Student: How does an antibody grip a site where greasy loop residues sit among charged side chains and exposed backbone? The target is the sHSP domain of heat shock protein 42 from Saccharomyces cerevisiae.

Target: RMDLPFSPEVNVYDTEDTYVVVLALPGANSRAFHIDYHPSSHEMLIKGKIEDRVGIDEKFLKITELKYGAFERTVKFPVLPRIKDEEIKATYNNGLLQIKVPKIVNDTEKPKPKKRIAIE

Starting antibody Fv: VH: QVQLVQSGAEVKKPGASVKVSCKGSGYDFTDYQVHWVRQAPGQRLEWIGEIFPEWGSTYYNQKFKGRVTLTVDISASTAYMELSSLRSEDTAVYYCARLAGDENEGIAFDVWGQGTLVTVSS VL: DVVMTQSPLSLPVTPGEPASISCRSSQSLLDSDGNNFLNWYLQKPGQSPQLLIYGASNRASGVPDRFSGSGSGTDFTLKISRVEAEDVGVYYCMQVGRHPLTFGQGTKVEIK

Modelled complex:
Amino acid sequence: RMDLPFSPEVNVYDTEDTYVVVLALPGANSRAFHIDYHPSSHEMLIKGKIEDRVGIDEKFLKITELKYGAFERTVKFPVLPRIKDEEIKATYNNGLLQIKVPKIVNDTEKPKPKKRIAIE
Amino acid sequence: QVQLVQSGAEVKKPGASVKVSCKGSGYDFTDYQVHWVRQAPGQRLEWIGEIFPEWGSTYYNQKFKGRVTLTVDISASTAYMELSSLRSEDTAVYYCARLAGDENEGIAFDVWGQGTLVTVSS
Amino acid sequence: DVVMTQSPLSLPVTPGEPASISCRSSQSLLDSDGNNFLNWYLQKPGQSPQLLIYGASNRASGVPDRFSGSGSGTDFTLKISRVEAEDVGVYYCMQVGRHPLTFGQGTKVEIK
């Protein structure tokens, strides 16, 4: 297996009514992000790809610290409070992917099973 | 054996605080939320709040109006509940419980501590 | 808050006969996947509560098959097909679908 995905670093914020997940993904194509929530494990899977757009021949590369290629990250949430998975929203600005996950605090309506979250 | 063992009974005066401990054993303490529930004499069970040990995140029943604080000591596998500004109405047995399961199979308190009687009297 | 209402609140039973306890929630506990966030606990005299039923209908480990849970949405039932002397205590329904988590009033089951 030659091209294993890398695992980007993440910040998770636990606010009164929302979890906010933030990833630094500079140079990513936001249309290629896949964000799925799995209720059976209370995990969010975040996938995508960062392309090397510099285009310089690798034979000249001397220091390799930037991460390129496919990425995957899993974030596990507390089981409670339950979340409104139909209302998860993601934005990608200035190389930061921000995913807002509302908690169920005063609502009996339940979202449909696992949905692909659109990047705005 | 999965167990939750609580600290012993307490007698307190109105206005004081009480801190009840709940030590988990037989499982990975950081993997499961700890919830606190109380039962006043002859009354129903009442949920107090929850803590997720890995994050330290808490959620409280508003009924306690900021009088409750939940904490954990991960190295000791112990959760704590502190209730301040005690009133006679706070006389109850206080339980800790482990939350297990998931949304598809079911979410429940599968293991409970033995309970800690807190008596508030003047 | 979601209000949980049990009936009856007192249930004297004869050993060997069936028993049935009702629990009603003020809001639906059913999600779009068909999961009900409703549990049943038994608190025997002098003991901590113990889990009987989770997800409305699933028996917890070690719970005899004479106990069964049913219902969906706002109306739930716990049935004991043949009551035994060891089944005395207070039965509580509990919802975990919304915060704060709430319990019913309890149903005291006792031998008559």

Tutor: It must cover the nonpolar surface while leaving polar groups with partners. All structures and binding changes here are computed, with no experimental confirmation. Numbering is sequential along each chain.

Student: What does VH W55V with VL L101H do? Trp55 lies against target Val12, Asp14, Tyr19, Phe77 and Pro78, and Leu101 against target Leu80.

Tutor: The pair is predicted to diminish binding greatly, and no reliable pose emerges. Shrinking the aromatic side chain or putting a polar ring beside Leu80 could be responsible.

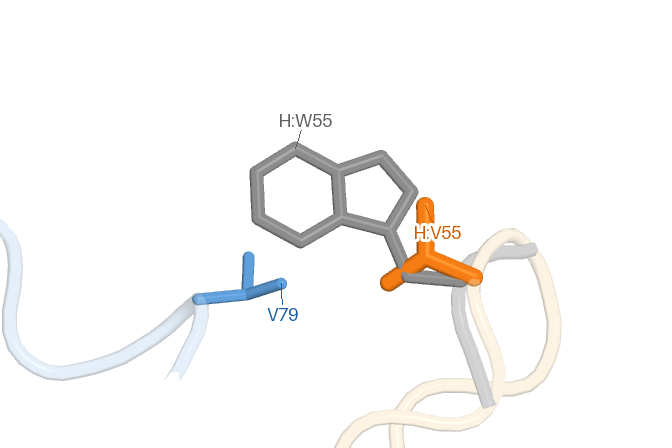
VH W55V near target Val79, with the old binder overlaid on the new pose (old side chain gray, new orange, target blue). These views use one predicted model apiece and draw its polar contacts as dashes; the description keeps to bonds found in a majority of the models.

Student: And VL G97S? The Gly97 backbone hydrogen-bonds to target Arg82.

Tutor: Predicted binding is about unchanged, so the parent sequence stays. Serine adds a hydrogen bond to Arg82, but VH Glu103 loses its salt bridge there, perhaps cancelling the gain.

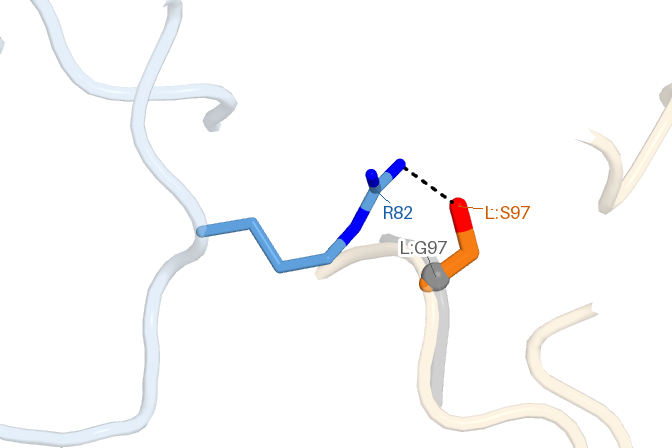
VL G97S beside target Arg82, with the old binder overlaid on the new pose.

Student: VH Gln33 touches target Leu80 and hydrogen-bonds to its backbone. What about Q33N?

Tutor: It is predicted to diminish binding sharply. The pose shifts, and Asn33 only grazes target Pro78, Val79 and Leu80. One methylene shorter, the amide probably cannot reach the backbone.

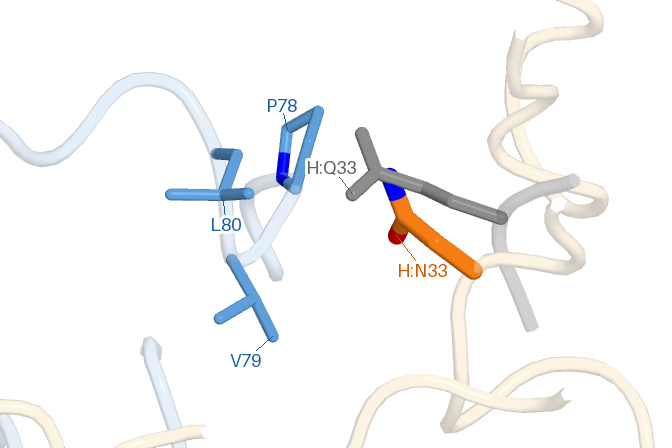
VH Q33N with target Pro78, Val79 and Leu80.

Student: How about VH N104S with VL D31N? Asn104 contacts target Ser40, while Asp31 brushes target Arg82.

Tutor: Predicted binding holds level, and neither mutation is kept. Both replacements make the same contacts as before, suggesting tolerance for small polar residues.

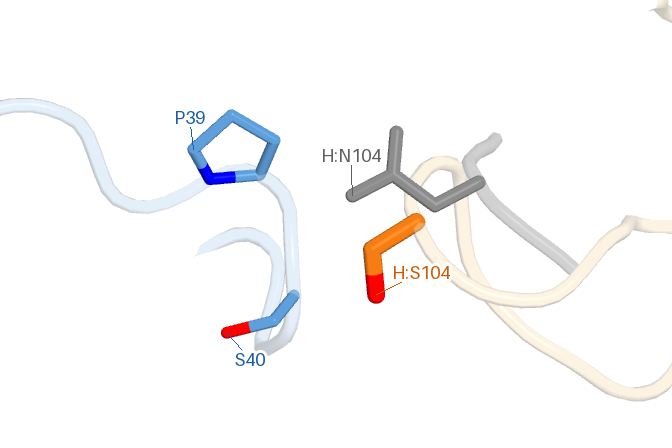
VH N104S with target Pro39 and Ser40.

Student: VH Phe52 rests on target Pro78. What does F52I do?

Tutor: Little changes in predicted binding, and phenylalanine stays. Isoleucine still covers Pro78, which apparently suffices in this setting.

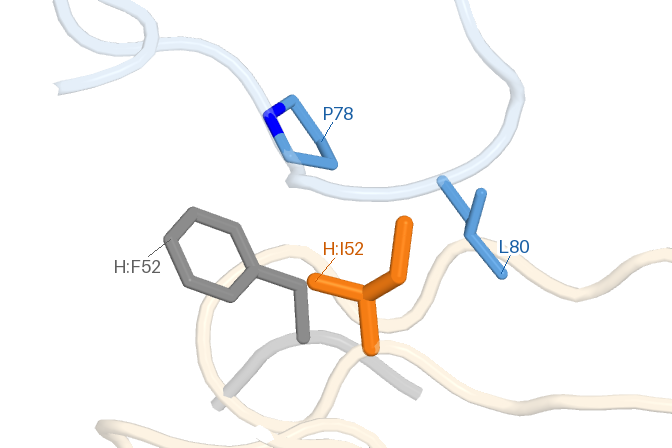
VH F52I with target Pro78 and Leu80.

Student: What about VH W55Y, where tryptophan spans target Val12, Asp14, Tyr19, Phe77 and Pro78?

Tutor: This variant is predicted to boost binding and becomes the parent sequence. Tyr55 keeps those contacts and hydrogen-bonds to the backbone of target Lys76, while VH Phe52 gains target Phe77. The likely advantage is a ring that also offers a hydroxyl.

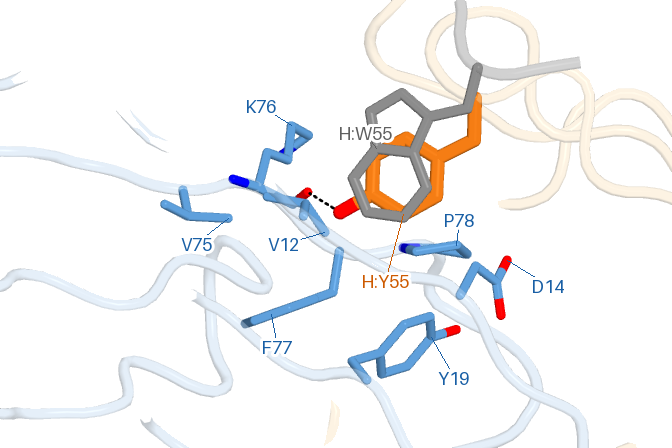
VH W55Y with target Val12, Asp14, Tyr19, Lys76, Phe77 and Pro78.

Student: And VL F37R/L101F? Phe37 lies against target Arg82, and Leu101 against target Leu80.

Tutor: Together they are predicted to diminish binding. In a shifted pose, Phe101 still meets Leu80, and Arg37 forms a salt bridge with target Asp107 but sits near Arg82. Repulsion may contribute, though the mutations are not separated.

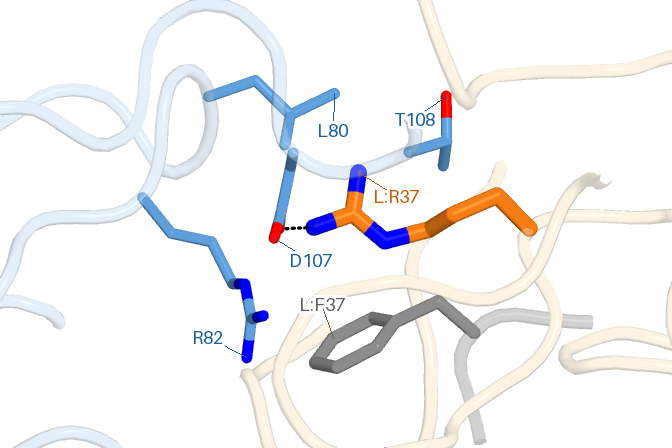
VL F37R with target Leu80, Arg82, Asp107 and Thr108.

Student: VH Phe52 now touches target Phe77 and Pro78. How does F52M fare?

Tutor: It is predicted to diminish binding greatly. Met52 retains only Pro78, and VH Gln33 loses that contact. Since isoleucine is tolerated beside VH Trp55, the cause may be methionine's flexibility or a greater need for the ring beside Tyr55.

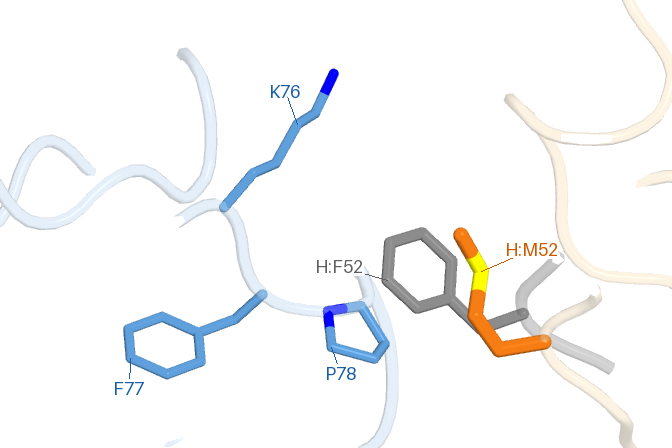
VH F52M with target Lys76, Phe77 and Pro78.

Student: What of VH E50V with VL H99N? Glu50 skims target Leu80 and Pro81, while His99 sits against both.

Tutor: Predicted binding diminishes steeply, and the complex has no dependable pose. Lost histidine packing is plausible, but there are no trustworthy contacts to explain the result.

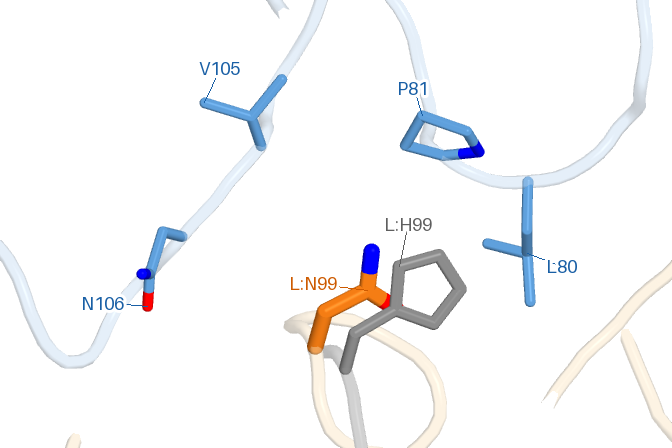
VL H99N with target Leu80, Pro81, Val105 and Asn106.

Student: Suppose VH Y55W comes with VL L101I? Tyr55 has its broad packing and its bond to target Lys76, and Leu101 touches target Leu80.

Tutor: That is predicted to diminish binding. The pose moves, the Lys76 bond disappears, and Ile101 hardly reaches Leu80. This fits the earlier preference for tyrosine, although isoleucine may share the blame.

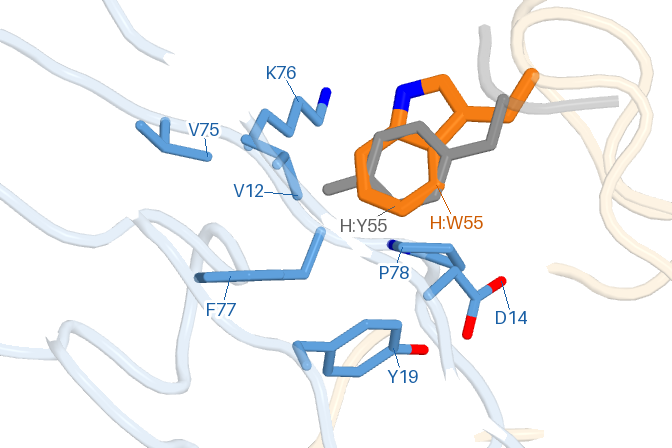
VH Y55W with target Val12, Asp14, Tyr19, Lys76, Phe77 and Pro78.

Student: And VL G97N/H99Y? Gly97 now has no stable target contact, and His99 meets target Leu80 and Pro81.

Tutor: The pair is predicted to boost binding, and both join the parent sequence. Asn97 hydrogen-bonds to target Arg82 through backbone and side chain, while Tyr99 rests on Pro81. Either may help, but VL Ser97 makes similar bonds without benefit, so those bonds alone may not explain it.

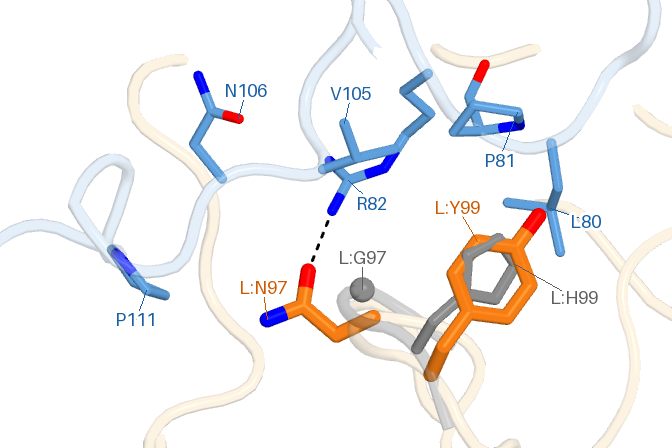
VL G97N/H99Y with target Leu80, Pro81 and Arg82.

Student: What about VH I107Y with VL R98F? Ile107 covers target Val79 and Leu80, and Arg98 forms a salt bridge with target Asp107.

Tutor: This variant is predicted to diminish binding severely. Tyr107 keeps that packing, reaches target Arg82 and bonds to target His42, while Phe98 trades the bridge for contact with target Asn106. VH Gly101 and Glu103 lose bonds to target His42 and Tyr37, respectively, so added bulk may displace their loop.

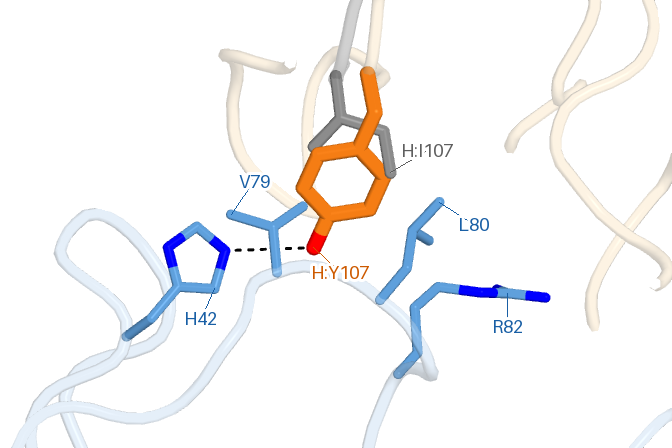
VH I107Y with target His42, Val79, Leu80 and Arg82.

Student: And VH E54W with VL R98W? Glu54 grazes target Lys76, and Arg98 pairs with target Asp107.

Tutor: Binding is predicted to diminish. Trp54 finds no lasting partner, and Trp98 lies on target Asn106, Asp107 and Thr108 without the bridge. VH Gly101 again loses its bond to target His42, hinting that large rings disturb the fit elsewhere.

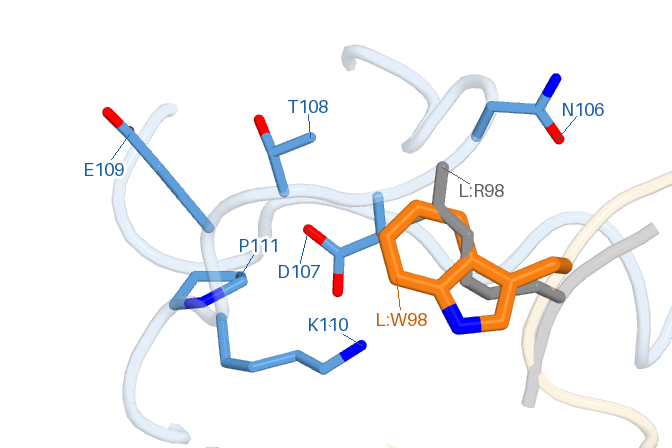
VL R98W with target Asn106 through Pro111.

Student: How does VH Y55I/S57R fare? Tyr55 contacts target Val12, Asp14, Tyr19, Pro78 and the Lys76 backbone, and Ser57 hydrogen-bonds to Asp14.

Tutor: It is predicted to diminish binding greatly. The pose shifts and Ile55 keeps only Asp14. Arg57 gains contacts, including a salt bridge to Asp14, but approaches the positive target Lys103. As with valine at VH 55, losing the ring is a likely cost.

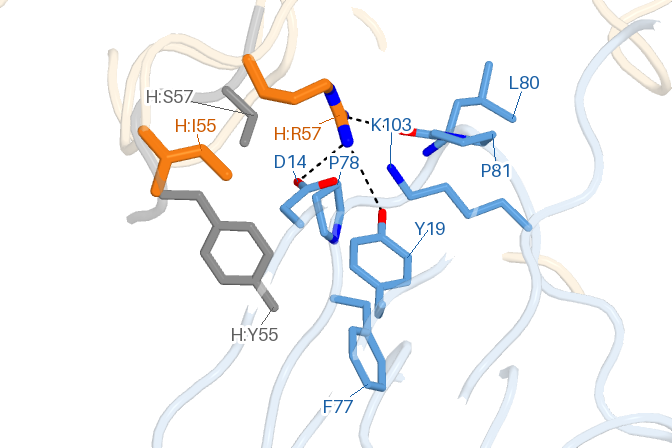
VH Y55I/S57R with target Asp14, Tyr19, Pro78, Leu80 and Lys103.

Student: What about VH E54L with VL R98Q? Again, Glu54 skims target Lys76 and Arg98 bridges to target Asp107.

Tutor: They are predicted to boost binding slightly and enter the parent sequence. Leu54 lies against Lys76, perhaps along its hydrocarbon stem, while Gln98 just brushes target Asn106. The salt bridge seems dispensable, though neither mutation can be credited alone.

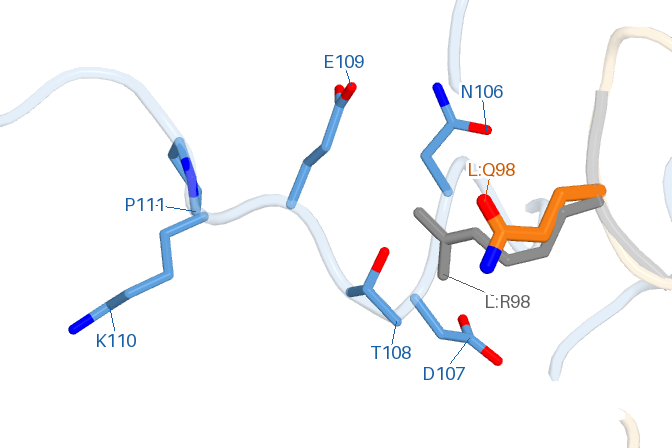
VL R98Q with target Asn106 through Pro111.

Student: And VH E103M? Glu103 nestles against target Tyr37, Pro39 and His42, hydrogen-bonding to Tyr37, His42 and the Pro39 backbone.

Tutor: Predicted binding is essentially the same, so glutamate stays. Methionine keeps the backbone bond to Pro39 and adds packing on target Val79, Arg82 and Pro111, which may offset the lost side-chain bonds.

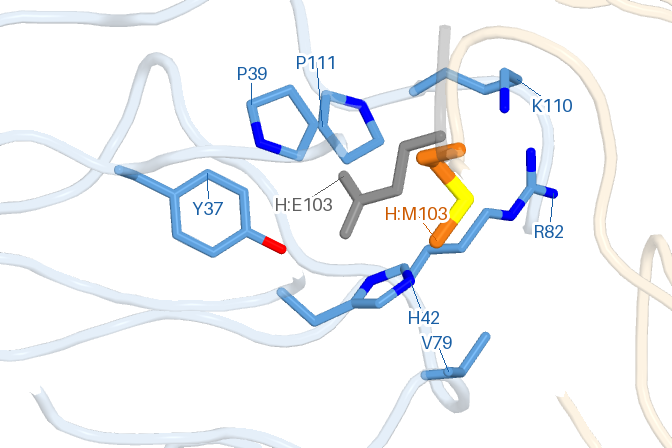
VH E103M with target Tyr37, Pro39, His42, Val79, Arg82 and Pro111.

Student: Which design comes out best overall?

Tutor: The one carrying VH E54L/W55Y and VL G97N/R98Q/H99Y. It is predicted to bind far better than the start, with a confidently modelled interface.

Final design: VH: QVQLVQSGAEVKKPGASVKVSCKGSGYDFTDYQVHWVRQAPGQRLEWIGEIFPLYGSTYYNQKFKGRVTLTVDISASTAYMELSSLRSEDTAVYYCARLAGDENEGIAFDVWGQGTLVTVSS VL: DVVMTQSPLSLPVTPGEPASISCRSSQSLLDSDGNNFLNWYLQKPGQSPQLLIYGASNRASGVPDRFSGSGSGTDFTLKISRVEAEDVGVYYCMQVNQYPLTFGQGTKVEIK

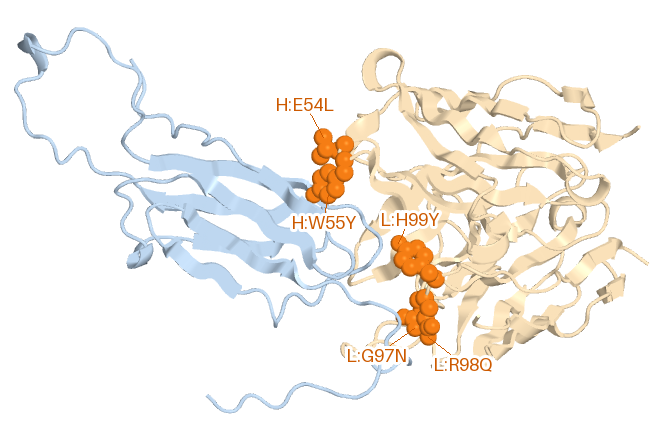
The final complex, with the target pale blue, the binder pale orange and side chains that differ from the start as orange spheres.

Student: So what does this target want from a binder?

Tutor: The predictions favor nonpolar cover over target Phe77 through Pro81, supplied by VH Phe52, Leu99 and Ile107 and VL Tyr99 and Leu101. They also favor hydrogen bonds to the target backbone: glutamine at VH 33 reaches Leu80, and tyrosine at VH 55 reaches Lys76 while its ring covers the neighboring strands.

Around that core, VL Phe37 and Asn97 offer target Arg82 a ring and an amide, VH Ser57 bonds to target Asp14, and VH Gly101 and Glu103 engage target His42.

The predictions disfavor shortening VH 33 or placing methionine at VH 52. Less certainly, because these mutations come in pairs, they argue against aliphatic residues at VH 55, replacing VL Leu101, positive charge beside target Arg82, and bulky aromatics at VH 107 or VL 98.